Nanobody variants against a DUF7793 domain-containing protein

A loop tyrosine, just beyond a helix rich in hydrophobic side chains, is the most distinctive residue of the site examined here on a DUF7793 domain-containing protein from Ignavibacteriota. All structures and binding outcomes below are computed, and none comes from an experiment.

Target sequence: MDDLNSKQPKLETDFATLEIDDDGIIHVKGKEGADVTKKDFKLLENWLTKLNLKKQIIFADRSQSYSHTFDAQKMLMNKKDITALAMFVTTPVKLELAEMAKDVYLRNFPVKVFTDKKEAIEWLRTFL

Starting nanobody (VHH) sequence: QVQLQESGGGLVQAGGSLRLSCVASGRDFSEDQMVWFRQAPGKERKFVAAILATKTSYAESVKGRFTISRDNAKNTVHLQMNSLKPEDTAVYYCHSENFLFFAEYWGKGTQVTVSS

Structure prediction before any mutation:
Amino acid sequence: MDDLNSKQPKLETDFATLEIDDDGIIHVKGKEGADVTKKDFKLLENWLTKLNLKKQIIFADRSQSYSHTFDAQKMLMNKKDITALAMFVTTPVKLELAEMAKDVYLRNFPVKVFTDKKEAIEWLRTFL
Amino acid sequence: QVQLQESGGGLVQAGGSLRLSCVASGRDFSEDQMVWFRQAPGKERKFVAAILATKTSYAESVKGRFTISRDNAKNTVHLQMNSLKPEDTAVYYCHSENFLFFAEYWGKGTQVTVSS
Repeated sequence: MDDLNSKQPKLETDFATLEIDDDGIIHVKGKEGADVTKKDFKLLENWLTKLNLKKQIIFADRSQSYSHTFDAQKMLMNKKDITALAMFVTTPVKLELAEMAKDVYLRNFPVKVFTDKKEAIEWLRTFL
Repeated sequence: QVQLQESGGGLVQAGGSLRLSCVASGRDFSEDQMVWFRQAPGKERKFVAAILATKTSYAESVKGRFTISRDNAKNTVHLQMNSLKPEDTAVYYCHSENFLFFAEYWGKGTQVTVSS
């Protein structure tokens, strides 16, 4: 029984886990060694579309290594429905690298990198 | 198939120089953040240098001695290592990261050994 409103829907695949929490925040965690393709990204987008979310507020767990094919990366670059994105990384070095990268990536939405999950979620809640 | 292949490692005496190369294949990496890390035996992997477009960043321990550069026409990143010290001895890894795409790739590493 699927409920597309505010329930905690979950999508488990062989390349990623997506969950919607009680606040409607999208939690994304890629699986170690996964190579996310255009087909894989489309599956995630279709699933998100069925949920009919008014805002896409994303918590991206980057604690595992994974990748995207070039076509999937192009789909991400063209995505315009993100309200805010928090990226969770496990090292201060990755935080420093993300600060270096901010000016190069043209974005229409707030992005921030965190090493603490609670801080990331608290920041995302300011966009609800 | 995306692949990062490091080369240019070897044995060098302290005070010497080496130039590492990392050739990327399988797609165009010109828009990626390219990073060098190193890992000494029994130690955690450490950041060395990064390049994104024309911006560069260096670990404090290598500033003034190492220079990262890229040649987008050859899909290649270099690390020029001068005034090498024994503490620079490590396996050096090439790393590719795209912050917006949640994509990371690692090379297999190349050994640099600096003898005193």

Numbering is sequential along each chain and follows no antibody scheme. Mutations are always in the binder. The starting design, which cannot be placed reliably on the target, is the initial best design so far.

Q33V in CDR1 and K55Y in CDR2, when placed in the starting design, leave predicted binding about where it was. Neither sequence docks convincingly, so no contacts explain the result, and the starting design is kept.

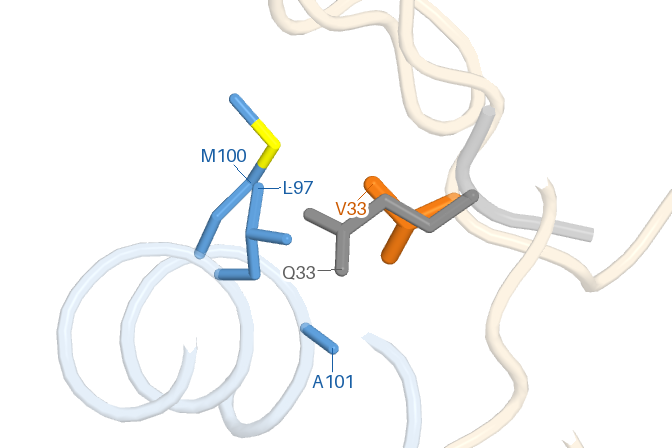
Q33V near target L97, M100 and A101, with the old side chain gray, the new one orange and target residues blue. Each close-up shows one of several predicted models, with close polar atoms joined by dashes; some don't hold up in repeat predictions, and the text doesn't count them.

Following T56I in CDR2 and L100F in CDR3, the target is predicted to be bound better than by the starting design. A defined complex appears, with binder F100 against target Y105, R107 and V111, while binder I56 only grazes target M100. The aromatic ring plausibly covers this surface better than leucine, although neither mutation is tested alone. Both are carried forward.

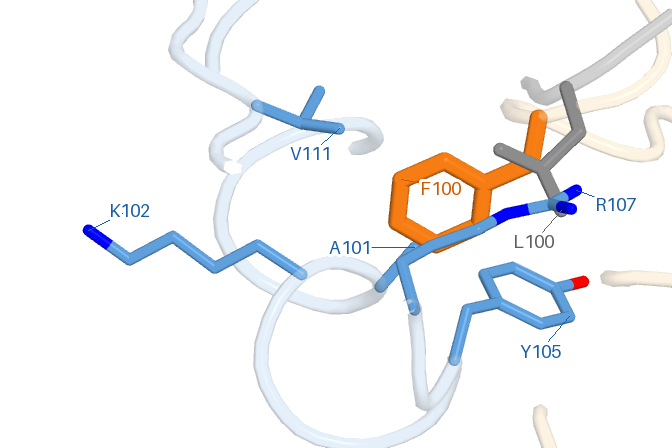
L100F with target A101, K102, Y105, R107 and V111.

F102L in CDR3 may leave the binder about as potent in predicted binding as the best design so far. The phenylalanine contacts target A60, R62, Y66, L76, L85 and M87, with a backbone hydrogen bond to H68, whereas leucine rests against H68 and Q73. Changes nearby, including a new hydrogen bond from binder N98 to target Q73, may offset the smaller footprint. The mutation is not adopted here.

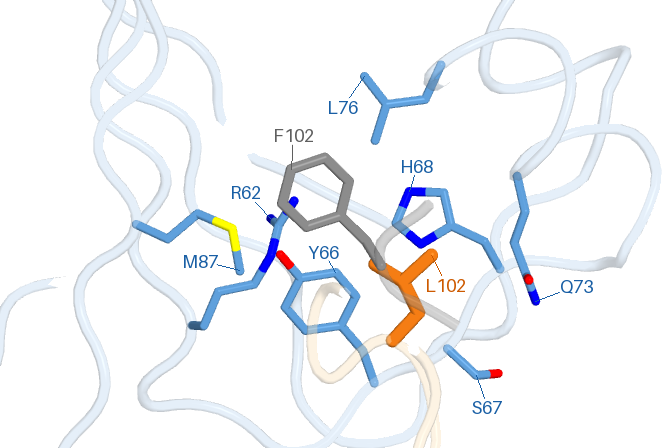
F102L with target R62, Y66, H68, Q73, L76 and M87.

The F99V, F102S form of the binder, altered twice in CDR3, is modelled to grip the target about as tightly as the best design so far. Valine keeps target M87 and A98, loses Y105, V111 and V113, and adds a backbone hydrogen bond to R62. Serine merely brushes target Y66, S67 and H68. New polar contacts, such as a salt bridge from binder E31 to target K74, may compensate for the lost rings. Neither mutation is retained.

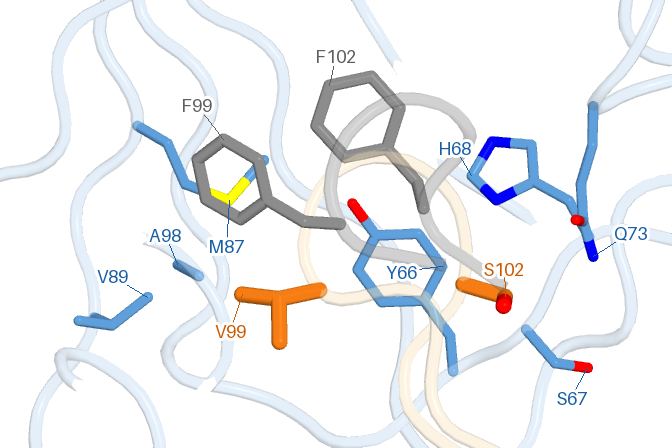
F99V and F102S with target Y66, S67, H68, M87 and A98.

F100L and F101T in CDR3, when placed in the best design so far, shift predicted binding unfavorably. Beforehand, binder F100 meets target Y105, R107 and V111, and binder F101 meets target M77 and H68. Afterward, the binder has no dependable placement. This fits a need for the ring at position 100, but F101T may also contribute. Both are discarded.

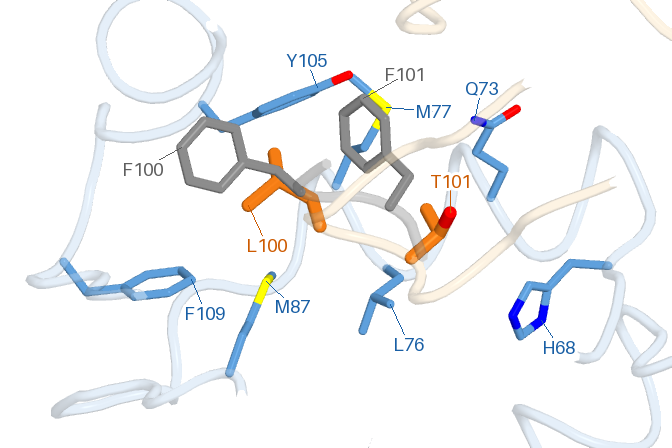
F100L and F101T with target H68, M77, M87 and Y105.

Following A53L in CDR2 and F102L in CDR3, the target is expected to be bound better than by the best design so far. Binder L53 lies against target V104, which alanine hardly reaches. Binder L102 contacts target H68, Q73, L76 and M87 and pairs its backbone with that of H68. Because F102L alone is neutral, the gain probably depends on A53L, by itself or in combination. Both are carried forward.

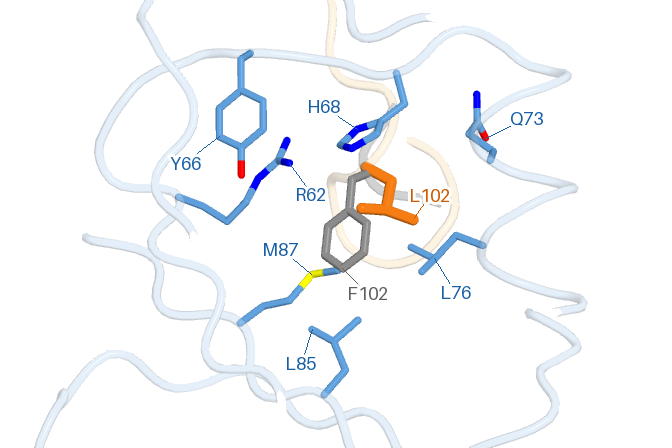
F102L with target R62, Y66, H68, Q73, L76, L85 and M87.

F99Y and A103F in CDR3 are predicted to render the binder far less potent than the best design so far. Binder F99 now sits against target M77, Y105 and R107, but tyrosine moves to M87, L97, A98 and A101 and hydrogen-bonds to the K94 backbone. Binder F103 extends beyond alanine's partner, target Q73, to G30, T69 and A72. The binder shifts on the target, suggesting that the hydroxyl, the added bulk or both fit the earlier arrangement poorly. The variant is dropped.

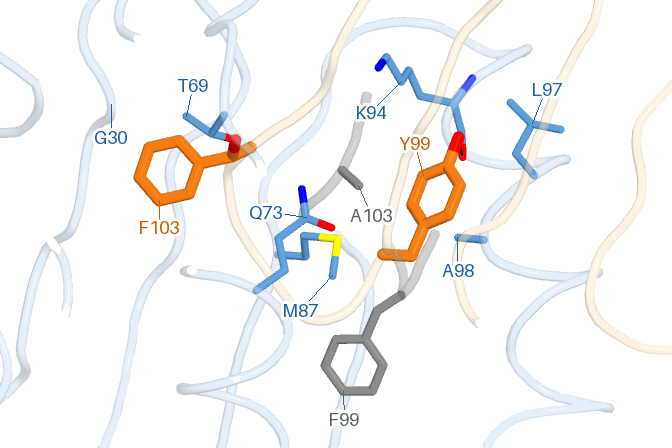
F99Y and A103F with target G30, T69, Q73, M87, K94 and L97.

The E97I, F101E form, with both mutations in CDR3, is computed to grip the target far less tightly. In the best design so far, binder E97 hydrogen-bonds to target Y105, and binder F101 lies among target V89, K94, L97 and V113. The variant cannot be positioned with confidence and is rejected. A carboxylate in those largely nonpolar surroundings may be costly, though its effect cannot be separated from that of E97I.

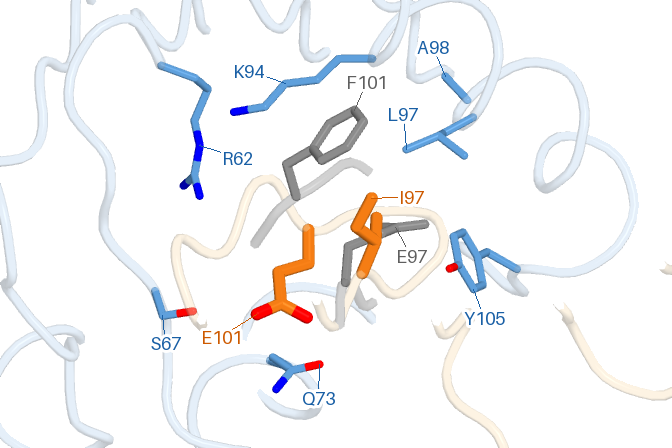
F101E and E97I, laid onto the earlier design's pose, with target R62, K94, L97 and Y105.

F101G in CDR3, when placed alone in the best design so far, shifts predicted binding favorably. Glycine gives up the ring's contacts with target V89, K94, L97 and V113 but preserves the backbone hydrogen bond to R62. Binder E97 trades its hydrogen bond to target Y105 for a salt bridge with target K94, and binder F99 gains target F109. Removing the ring may relieve crowding or let the loop bend more easily, so even a side chain with many contacts can be a liability. G101 is carried forward.

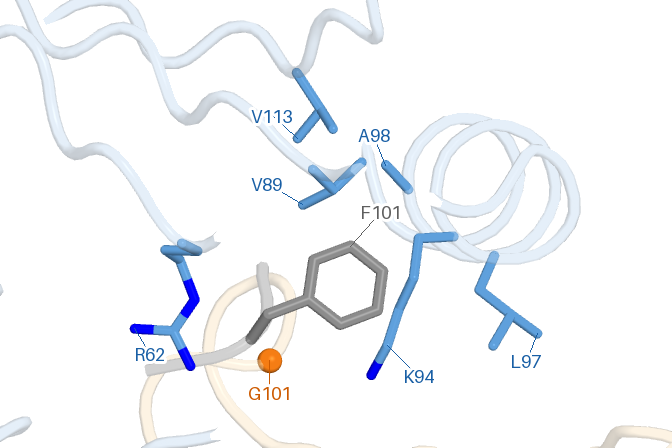
F101G with target R62, V89, K94, L97, A98 and V113.

Following V35N in CDR1 and Y105G in CDR3, the target is predicted to be bound far worse than by the best design so far. Binder V35 rests on target L97, while the binder's own Y105 only skims target H68, T69 and F70. No reliable complex remains after the mutations, and neither is kept. A polar amide may suit the leucine poorly, or glycine may loosen the base of CDR3.

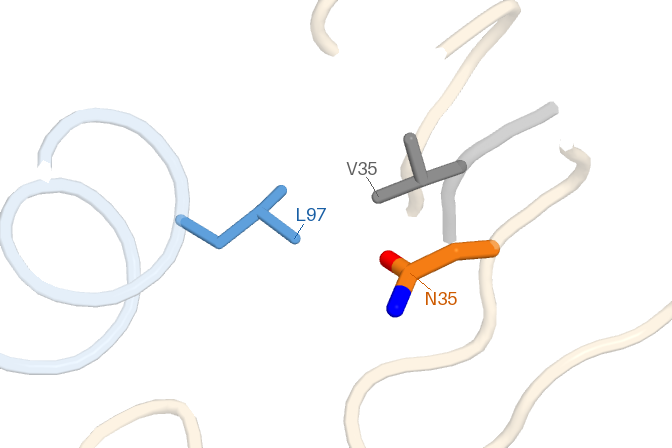
V35N beside target L97.

L52A in CDR2 and F99V in CDR3 are expected to render the binder far less potent than the best design so far. Binder L52 covers target M100, A101 and V104, and binder F99 spans target Q73, M77, M87, Y105, R107, F109 and V111. Shortening both leaves the binding mode unresolved, presumably through lost hydrophobic contact. F99V is tolerated in an earlier variant, so either L52A or the changed context may be responsible. The pair is set aside.

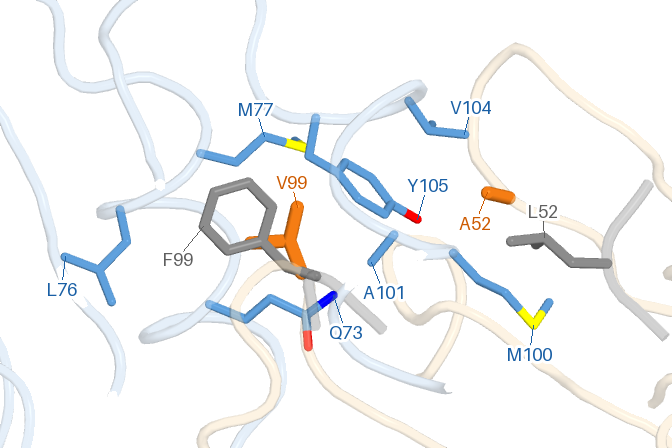
F99V and L52A with target Q73, M77, M100, A101, V104 and Y105.

The R27L, F100N form, altered in CDR1 and CDR3, is modelled to grip the target far less tightly. In the best design so far, binder R27 leans on target F70, and binder F100 nestles among target M87, A98, A101, K102, Y105, R107 and V111. The variant has no trustworthy placement and is discarded. Small, polar asparagine is probably a poor substitute for the ring, although R27L may share responsibility.

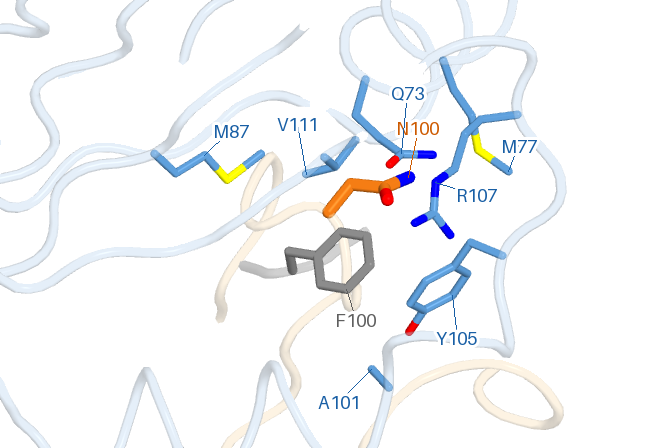
F100N, laid onto the earlier design's pose, with target M87, A101, Y105, R107 and V111.

L52I in CDR2 and L102I in CDR3, when placed in the best design so far, shift predicted binding unfavorably. Binder I52 keeps leucine's partners and adds target Y105. Binder I102 still touches target H68 and L76 and exchanges Q73 for R62 and M87, but loses the backbone hydrogen bonds to H68. Branching next to the main chain may disturb that pairing, though neither mutation is isolated. Both leucines stay.

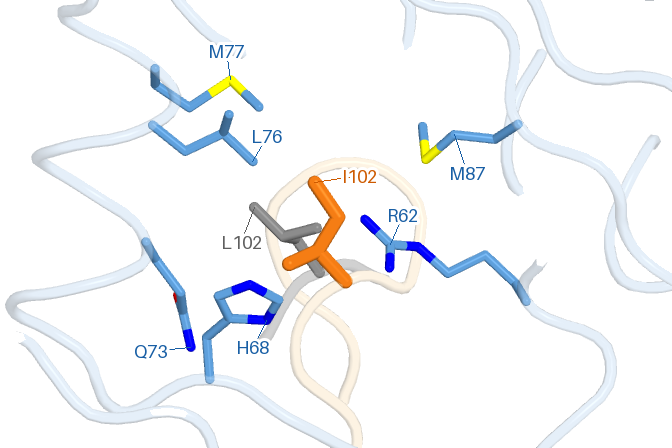
L102I with target R62, H68, Q73, L76, M77 and M87.

Following E97S and L102F in CDR3, the target is computed to be bound far worse than by the best design so far. Binder E97 forms the salt bridge with target K94 and binder L102 pairs with target H68, whereas the variant's position is uncertain. Phenylalanine and leucine are about equivalent at position 102 in an earlier background, so the lost charge may be the cause, or the ring may no longer fit the altered loop. Neither mutation is adopted.

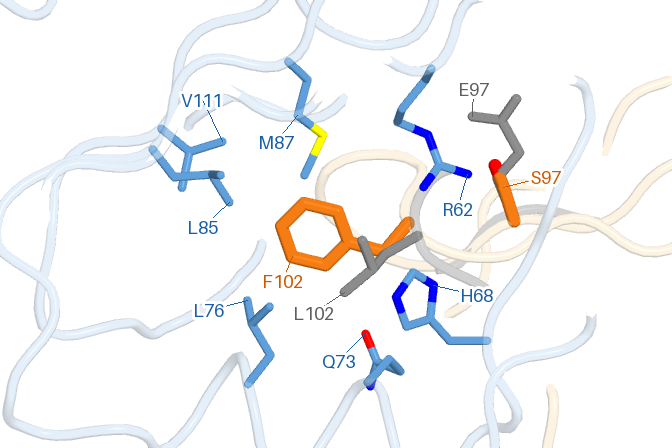
L102F and E97S, laid onto the earlier design's pose, with target R62, H68, Q73, L76 and M87.

E31Q in CDR1 and K55R in CDR2 may render the binder more potent in predicted binding than the best design so far. Binder Q31 makes a backbone hydrogen bond to target Y105, which glutamate scarcely contacts. Binder R55, like the lysine, lies along target M100 and hydrogen-bonds to its backbone, while binder Q33 loses a hydrogen bond to the target L97 backbone. These small changes do not clearly explain the gain. Both mutations are carried forward.

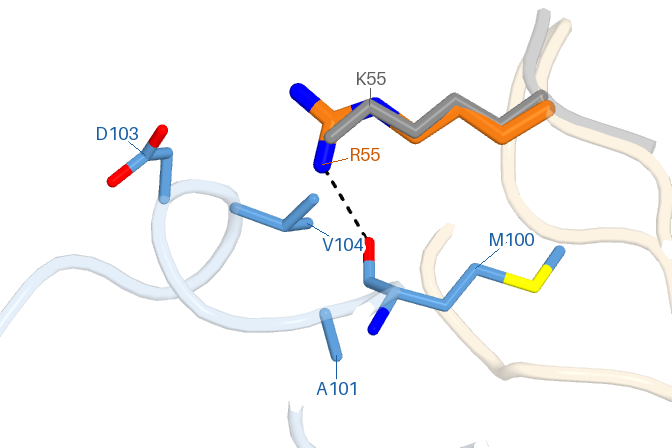
K55R with target M100, A101, D103 and V104.

The best design overall combines E31Q, A53L, K55R, T56I, L100F, F101G and F102L. It is predicted to bind far better than the starting design, through a confidently modelled interface.

Final sequence: QVQLQESGGGLVQAGGSLRLSCVASGRDFSQDQMVWFRQAPGKERKFVAAILLTRISYAESVKGRFTISRDNAKNTVHLQMNSLKPEDTAVYYCHSENFFGLAEYWGKGTQVTVSS

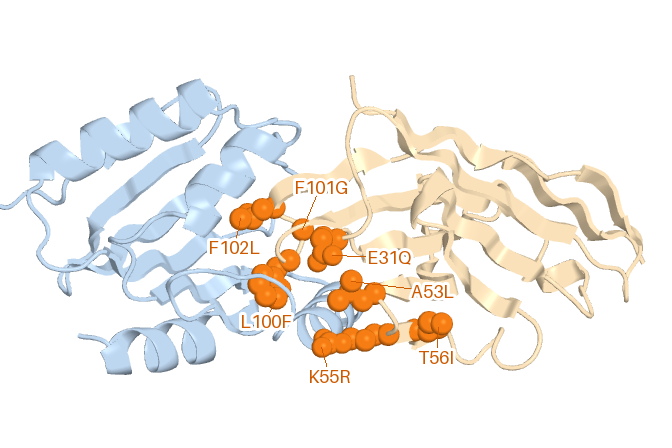
The whole final complex, with the target pale blue, the binder pale orange and side chains that differ from the start as orange spheres.

The predictions favor a binder whose CDR3 presents phenylalanines at positions 99 and 100 to the target surface formed by M77, M87, Y105, R107 and V111. They favor glycine at binder position 101 and leucine at 102, with backbone hydrogen bonds to target R62 and H68, and an acidic side chain at binder position 97 facing target K94. In CDR2, leucines at 52 and 53 cover target M100, A101 and V104, and binder V35 supplies a nonpolar partner for target L97. Binder Q31 and R55, favored as a pair, provide hydrogen bonds to target Y105 and M100.

The changes to avoid are less certain, because each is tested alongside another mutation. The predictions lean against a smaller or polar side chain at binder position 100, a negative charge at 101, isoleucine at 102, loss of the charge at 97, a shortened side chain at 52, a polar one at 35, and tyrosine at 99 combined with a bulky residue at 103.